Interviewer: How does a binder grip a largely helical surface where small and greasy side chains lie beside long, charged ones? That is the problem this site poses on an anti-sigma factor antagonist from Cyanophyceae.

The target sequence is: MFKVFQPNQFVTEVNAFEIREWVQDSISKGANHLLIDFQDVTFINSSGLGALAIALKMVRDAGCRLAICSLSAQARMTLEIAGMDRAFEIYACSDEFKRNTLEVQAQGV

The starting nanobody is: QVQLQESGGGLVQAGGSLRLSCAASRSISDFLAMNWYRQPPGMQRELVATILINGYTDYADSVKGRFTISRDRARNTVYLQMNSLKPEDTGVYYCNALPLRYSPSGDPDYWGQGTQVTVSS

A model of the two together, with the target as the first chain:
């Protein structure tokens, strides 16, 4: 089961709690493939990176999968500077993530 | 391939303090997170404290204000300072490291062997 969260404008301390709650709710509802879609995100700061790292840890602890997609140049650079770009499964768009997920399920992963 | 070695456990009176150490066999900058878990007698292992690669920390509600996680990157060591200890803090404390790099095949977390903490009333 797929769940997608689309943050609005930024990922910072302002919406860190919302991301954490969405992850927790999605896992509790039986989602095993989670995606954060950065399509509308123009800015991410160090607090936002912290929120993403916490979300990733929560998802890995639950045995679930978390990916991100549609990164702006600013968001990608921010992740790369922090060394966190390698921590995430990154897709160009949500359709690419969904296609990959169907293939992984067919292979029994 | 990554070894985590805990130390600093022991017997302490309620209200006392202990500091746990976790020495990693390689750079702790290679991990997304370093964690302390504990397993109380007859119970499941539970997360106690987390420190992320960017320095952000988080704690279980039961230990907030009493426990502090910190790190020394030069020594590749993570610490858990435990103050105002209570009998319910008794358990085996485990160091855990979550790898930084994503692997689709899913490399496991790394775990230490655990150190016993016993808090007497």

Designer: It has to cover nonpolar surface without stranding charges away from water or a partner. Every structure and outcome here is predicted, and none is measured. Numbering runs sequentially along each chain, without an antibody scheme.

Interviewer: The first mutant changes Asp58 to Trp in the binder's CDR2, where aspartate grazes target Arg20. Is my colleague right that it binds more poorly than the starting design, our initial reference?

Designer: Yes, weaker binding is predicted, so the reference stays. No reliable bound arrangement emerges. A bulky, neutral ring may be a poor replacement for a carboxylate near arginine.

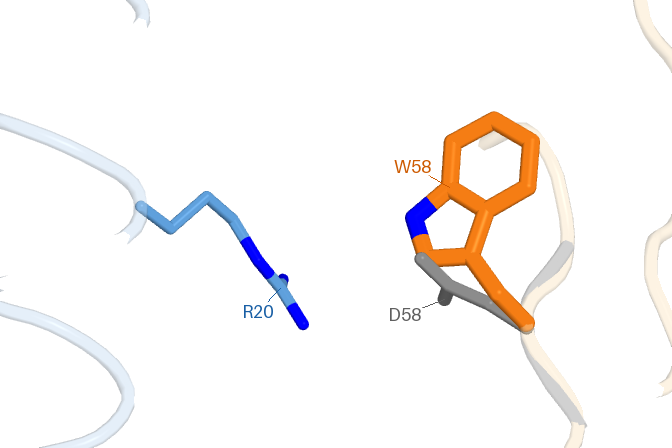
Asp58 to Trp is overlaid on the earlier pose near target Arg20, with the old side chain gray, the new one orange and target residues blue. These views use one predicted model apiece and draw its polar contacts as dashes; the description keeps to bonds found in a majority of the models.

Interviewer: What do Ile53 to Asp and Leu98 to Met together do to affinity? In CDR2, Ile53 brushes target Met84, while CDR3's Leu98 rests against target Lys57 and Arg60.

Designer: They lower predicted affinity, and the binder's placement becomes uncertain. Putting a charge beside methionine could be costly, but the two effects cannot be separated.

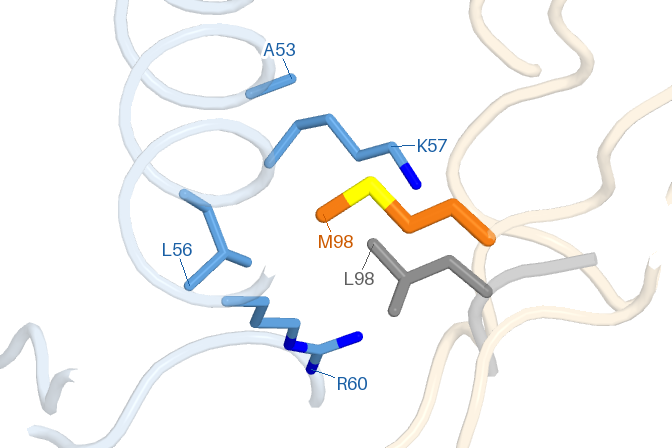
Leu98 to Met is shown with target Ala53, Leu56, Lys57 and Arg60.

Interviewer: Should we expect improvement from Tyr56 to Asp with Leu100 to Ile? CDR2's Tyr56 just reaches target Ile54, and CDR3's Leu100 skims target Arg60, Gly83, Arg86 and Ala87.

Designer: No, expect a decline. The mutant has no convincing pose. Losing the aromatic ring or moving the branch point nearer the backbone could each be responsible.

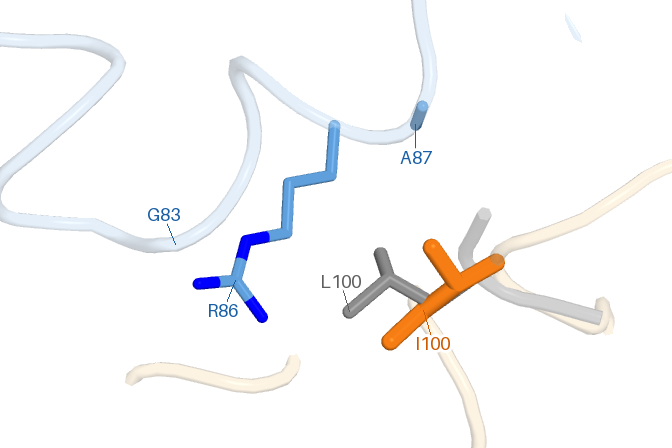
Leu100 to Ile is shown with target Gly83, Arg86 and Ala87.

Interviewer: CDR2's Leu52 sits against target Ala53. Does Leu52 to Ile reduce affinity?

Designer: No, it raises predicted affinity, and this mutant becomes the reference. Isoleucine keeps target Ala53 and adds Met84, which binder Ile53 now also presses against. The binder's framework Tyr37 gains a hydrogen bond to target Asp61, while its Pro99 loses a backbone hydrogen bond to target Arg60. The different branching probably fits this nonpolar patch more closely.

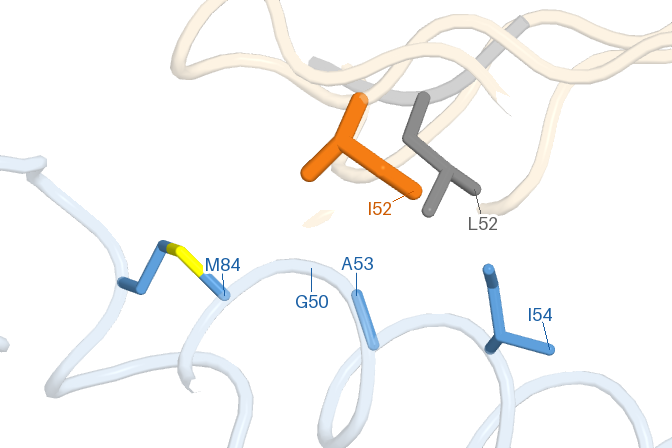
Leu52 to Ile is shown with target Gly50, Ala53, Ile54 and Met84.

Interviewer: CDR3's Tyr102 shares a backbone hydrogen bond with target Arg86, and both touches and hydrogen-bonds to target Glu89. My colleague thinks Tyr102 to Trp weakens binding. Do you agree?

Designer: No, it is predicted to bind more strongly, and it joins the reference. Tryptophan keeps the backbone bond and lies across target Ala87, Phe88 and Glu89. Its broader ring apparently more than repays the lost hydrogen bond to the glutamate.

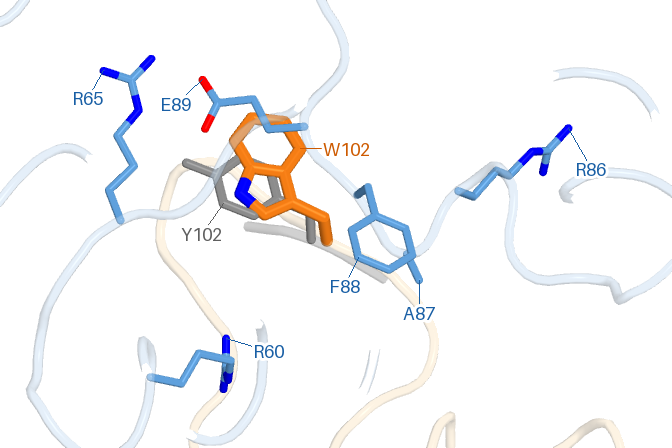
Tyr102 to Trp is shown with target Arg86, Ala87, Phe88 and Glu89.

Interviewer: In this reference, binder Tyr56 lies against target Ser47 and Gly50. What does Tyr56 to Arg do to affinity?

Designer: It lowers predicted affinity sharply, leaving no dependable pose. Glycine exposes a stretch of helix that a flat ring can cover, and a flexible, charged side chain probably does that poorly.

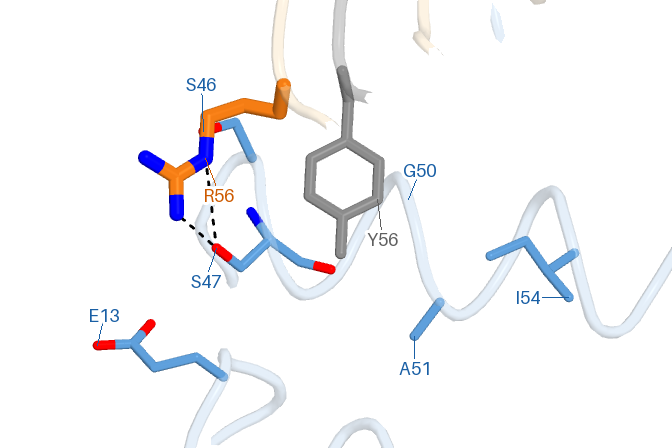
Tyr56 to Arg is shown with target Ser46, Ser47, Gly50 and Ile54.

Interviewer: Binder Trp102 bonds to the target's Arg86 backbone and covers the next three residues. If we introduce Trp102 to Leu, should the binder improve?

Designer: No, expect weaker binding. Leucine gives up those contacts and leans on target Arg60. Binder Ile52 also leaves target Met84, and binder Asn96 loses its hydrogen bond to target Lys57. Leucine seems too small to span that target loop.

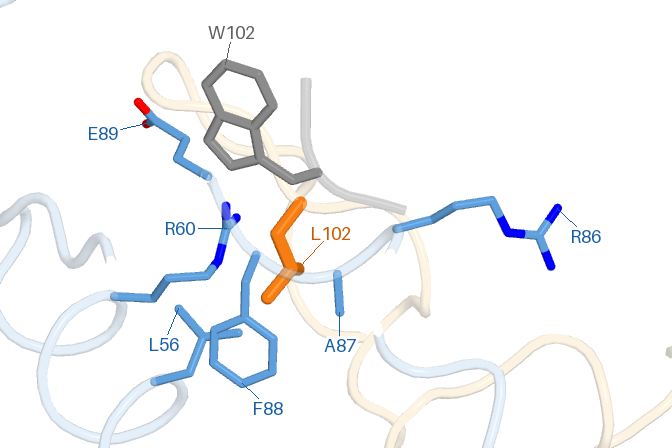
Trp102 to Leu is shown with target Arg60, Arg86, Ala87, Phe88 and Glu89.

Interviewer: Does Tyr56 to Asp alone, replacing the binder's ring over target Ser47 and Gly50, reduce affinity?

Designer: Yes, the predicted loss is large, and no trustworthy complex emerges. Aspartate is short and costly to strip of water, so it likely cannot stand in for the ring.

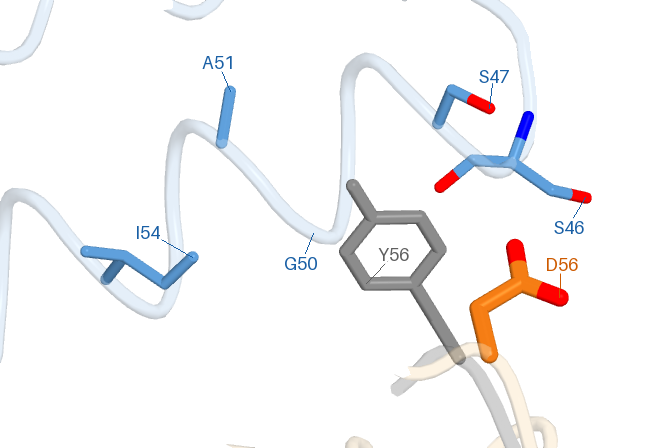
Tyr56 to Asp is shown with target Ser47, Gly50, Ala51 and Ile54.

Interviewer: Binder Ile53 contacts target Met84, and CDR3's Asn96 hydrogen-bonds to target Lys57. Is my colleague right that Ile53 to Asn with Asn96 to Met binds more poorly?

Designer: Yes, far more poorly in the prediction, with no settled placement. One substitution makes a greasy contact polar, and the other removes a good hydrogen-bond acceptor. Either or both could account for the drop.

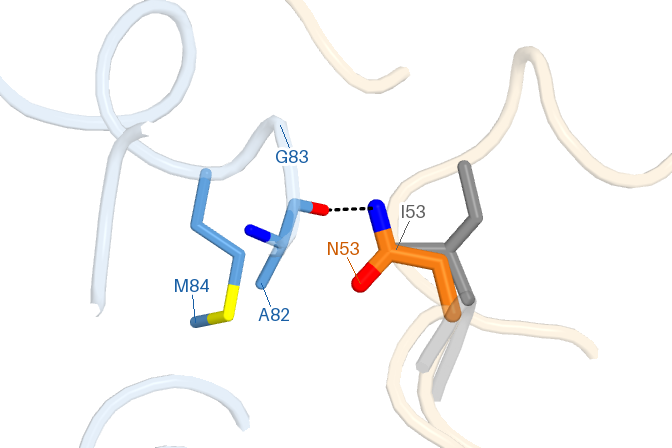
Ile53 to Asn is shown with target Ala82, Gly83 and Met84.

Interviewer: What happens to affinity when Tyr56 to Asp accompanies Trp102 to Phe? Those binder rings cover target Ser47 and Gly50, and the target loop from Arg86 to Glu89, respectively.

Designer: Computed affinity falls steeply, and the pose is unresolved. The aspartate alone already brings a large decline, so this says little about phenylalanine.

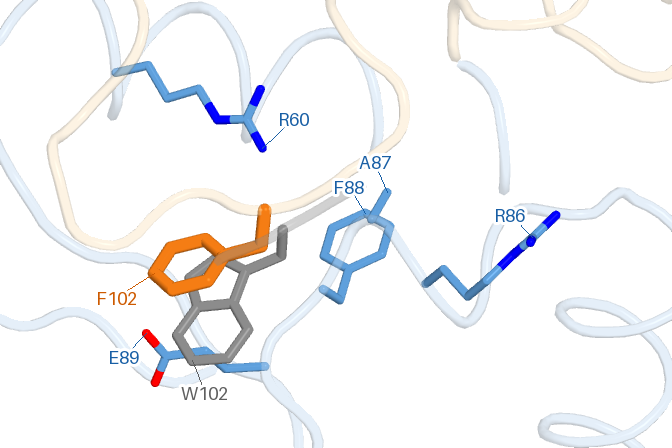
Trp102 to Phe is shown with target Arg86, Ala87, Phe88 and Glu89.

Interviewer: Binder Leu100 makes only glancing contact with target Gly83, Arg86 and Ala87. Should Leu100 to Val improve matters?

Designer: No, expect a decline. Valine gains a backbone-to-backbone hydrogen bond with target Ala87, but binder Asp109 loses its salt bridge to target Arg60, and binder Ile52 slips off target Met84. Branching close to the backbone may reshape CDR3 at the expense of other contacts.

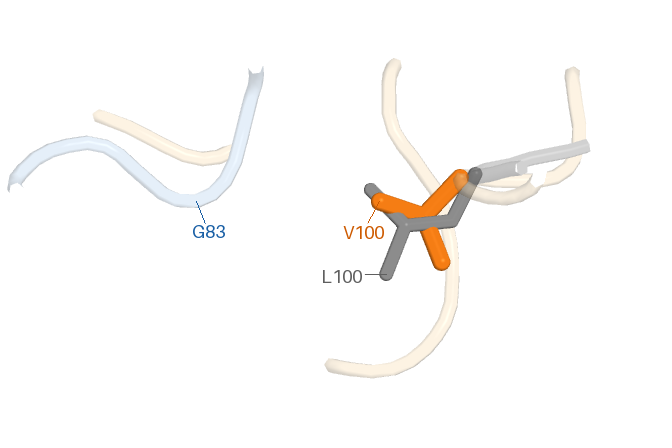
Leu100 to Val is shown with target Gly83.

Interviewer: CDR2's Asn54 lightly touches target Ser46, Leu49, Ala82 and Met84, while CDR3's Arg101 sits near the like-charged target Arg86. Does Asn54 to Tyr with Arg101 to Glu reduce affinity?

Designer: No, predicted affinity stays about level, so neither is carried forward. Tyrosine fits against all four target residues and hydrogen-bonds to the target backbone at Ser46 and Gly50. Glutamate forms a salt bridge with target Arg86, while binder Ile52 loses target Met84. These contacts don't explain the lack of gain, though the substitutions may offset each other.

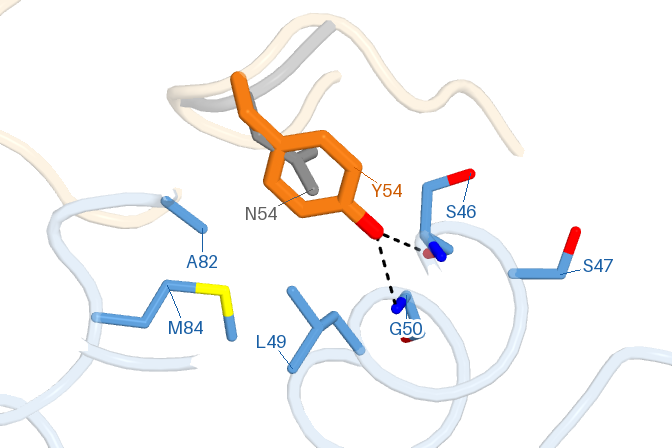
Asn54 to Tyr is shown with target Ser46, Leu49, Gly50, Ala82 and Met84.

Interviewer: Take Asn54 to Phe alone, at that same loosely touched patch. My colleague expects poorer binding. What is your opinion?

Designer: Stronger binding is predicted, making this the reference. Phenylalanine settles against target Ser46, Leu49 and Met84. Binder Thr50 gains contact with target Ile54, although binder Ile52 loses target Met84. The ring probably buries nonpolar surface that asparagine leaves open.

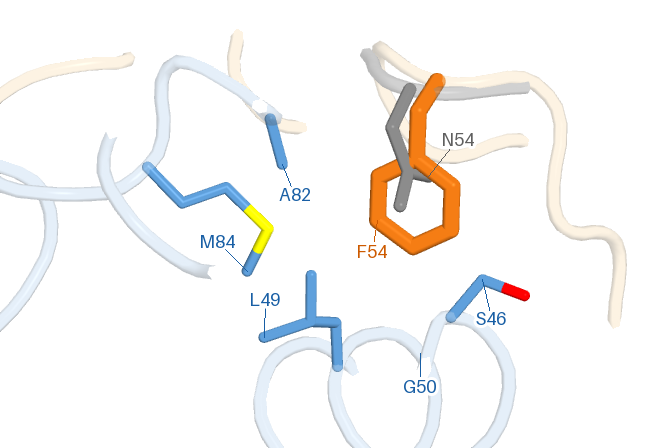
Asn54 to Phe is shown with target Ser46, Leu49, Ala82 and Met84.

Interviewer: Binder Arg101 lies against target Arg86 despite their shared charge. What does Arg101 to Gln do to affinity?

Designer: It lowers modelled affinity. Glutamine only grazes target Arg60 and Arg86. Arginines can stack against each other, and that contact may be worth more here than relief from repulsion.

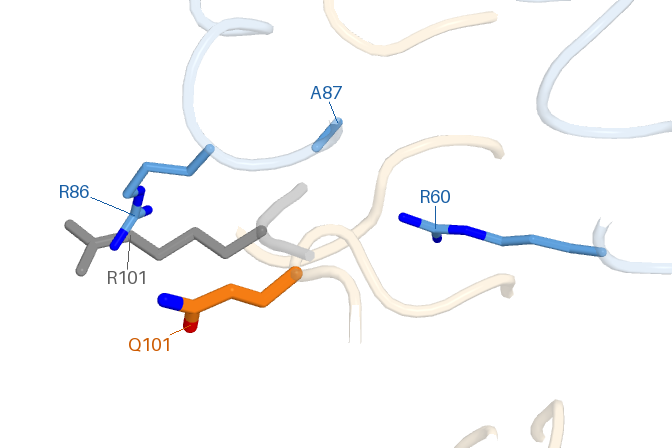
Arg101 to Gln is shown with target Arg60, Arg86 and Ala87.

Interviewer: CDR1's Asn35 hardly reaches target Lys57, and binder Leu98 rests on target Lys57 and Arg60. Should we expect improvement from Asn35 to Ser with Leu98 to Met?

Designer: Yes, a large improvement is expected, and both enter the reference. Serine still only brushes the lysine, while methionine keeps both contacts and adds target Leu56. The binder's framework Leu47 now meets target Lys57. A flexible methionine and a smaller serine may let the surfaces close together, but neither can take the credit alone.

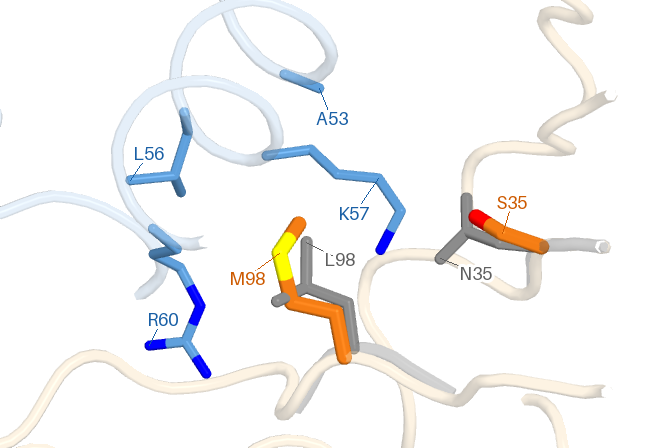
Leu98 to Met and Asn35 to Ser are shown with target Ala53, Leu56, Lys57 and Arg60.

Interviewer: Binder Tyr56 still covers target Ser47 and Gly50. Does Tyr56 to Ala reduce affinity?

Designer: Yes, predicted affinity drops greatly. Alanine makes no consistent target contact, and binder Leu47 loses target Lys57. Since alanine adds no charge, the missing ring is the likeliest common cause of the declines with arginine, aspartate and alanine.

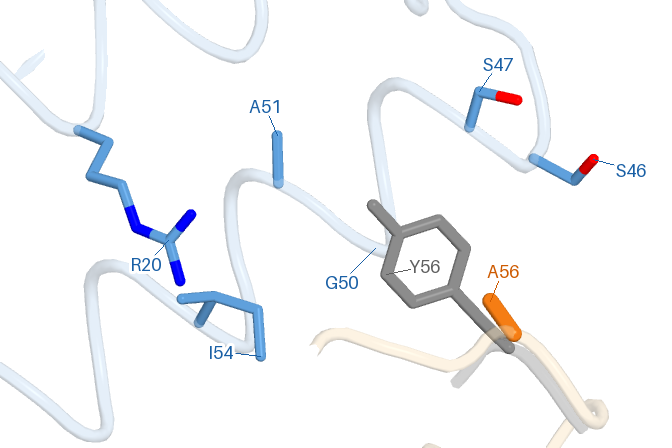
Tyr56 to Ala is shown with target Ser47, Gly50, Ala51 and Ile54.

Interviewer: Which design comes out best overall?

Designer: The one carrying Asn35 to Ser, Leu52 to Ile, Asn54 to Phe, Leu98 to Met and Tyr102 to Trp. It is predicted to bind far better than the start, with a confidently modelled interface.

Its sequence is: QVQLQESGGGLVQAGGSLRLSCAASRSISDFLAMSWYRQPPGMQRELVATIIIFGYTDYADSVKGRFTISRDRARNTVYLQMNSLKPEDTGVYYCNAMPLRWSPSGDPDYWGQGTQVTVSS

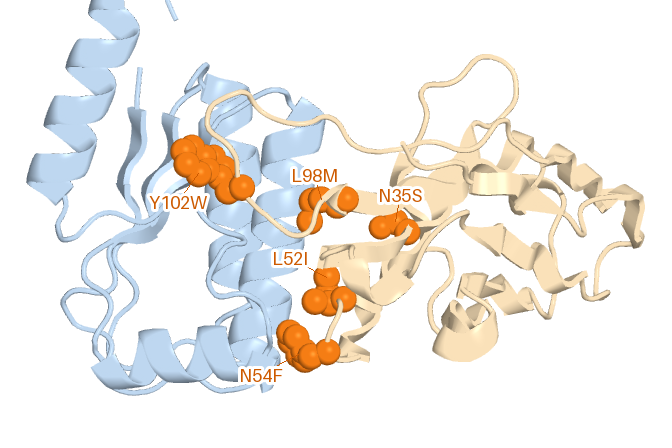
The whole final complex shows the target in pale blue and the binder in pale orange, with side chains that differ from the start as orange spheres.

Interviewer: What does this target want from a binder?

Designer: The predictions favor three aromatic binder residues: Phe54 against target Leu49 and Met84, Tyr56 over target Ser47 and Gly50, and Trp102 along the target loop from Arg86 to Glu89. They also favor binder Ile52 against target Ala53, and binder Met98, paired with Ser35, against target Leu56, Lys57 and Arg60.

Polar partners meet the target's charges in the model. Binder Tyr37 and Asn96 hydrogen-bond to target Lys57, binder Asp109 pairs with target Lys57 and Arg60, and binder Asp58 pairs with target Arg20.

Within the binder, the predictions argue most strongly against losing the ring at 56. They also disfavor tryptophan at 58, valine at 100, glutamine at 101 and leucine at 102. Polar residues at 53 look unfavorable too, though that evidence comes only from paired substitutions.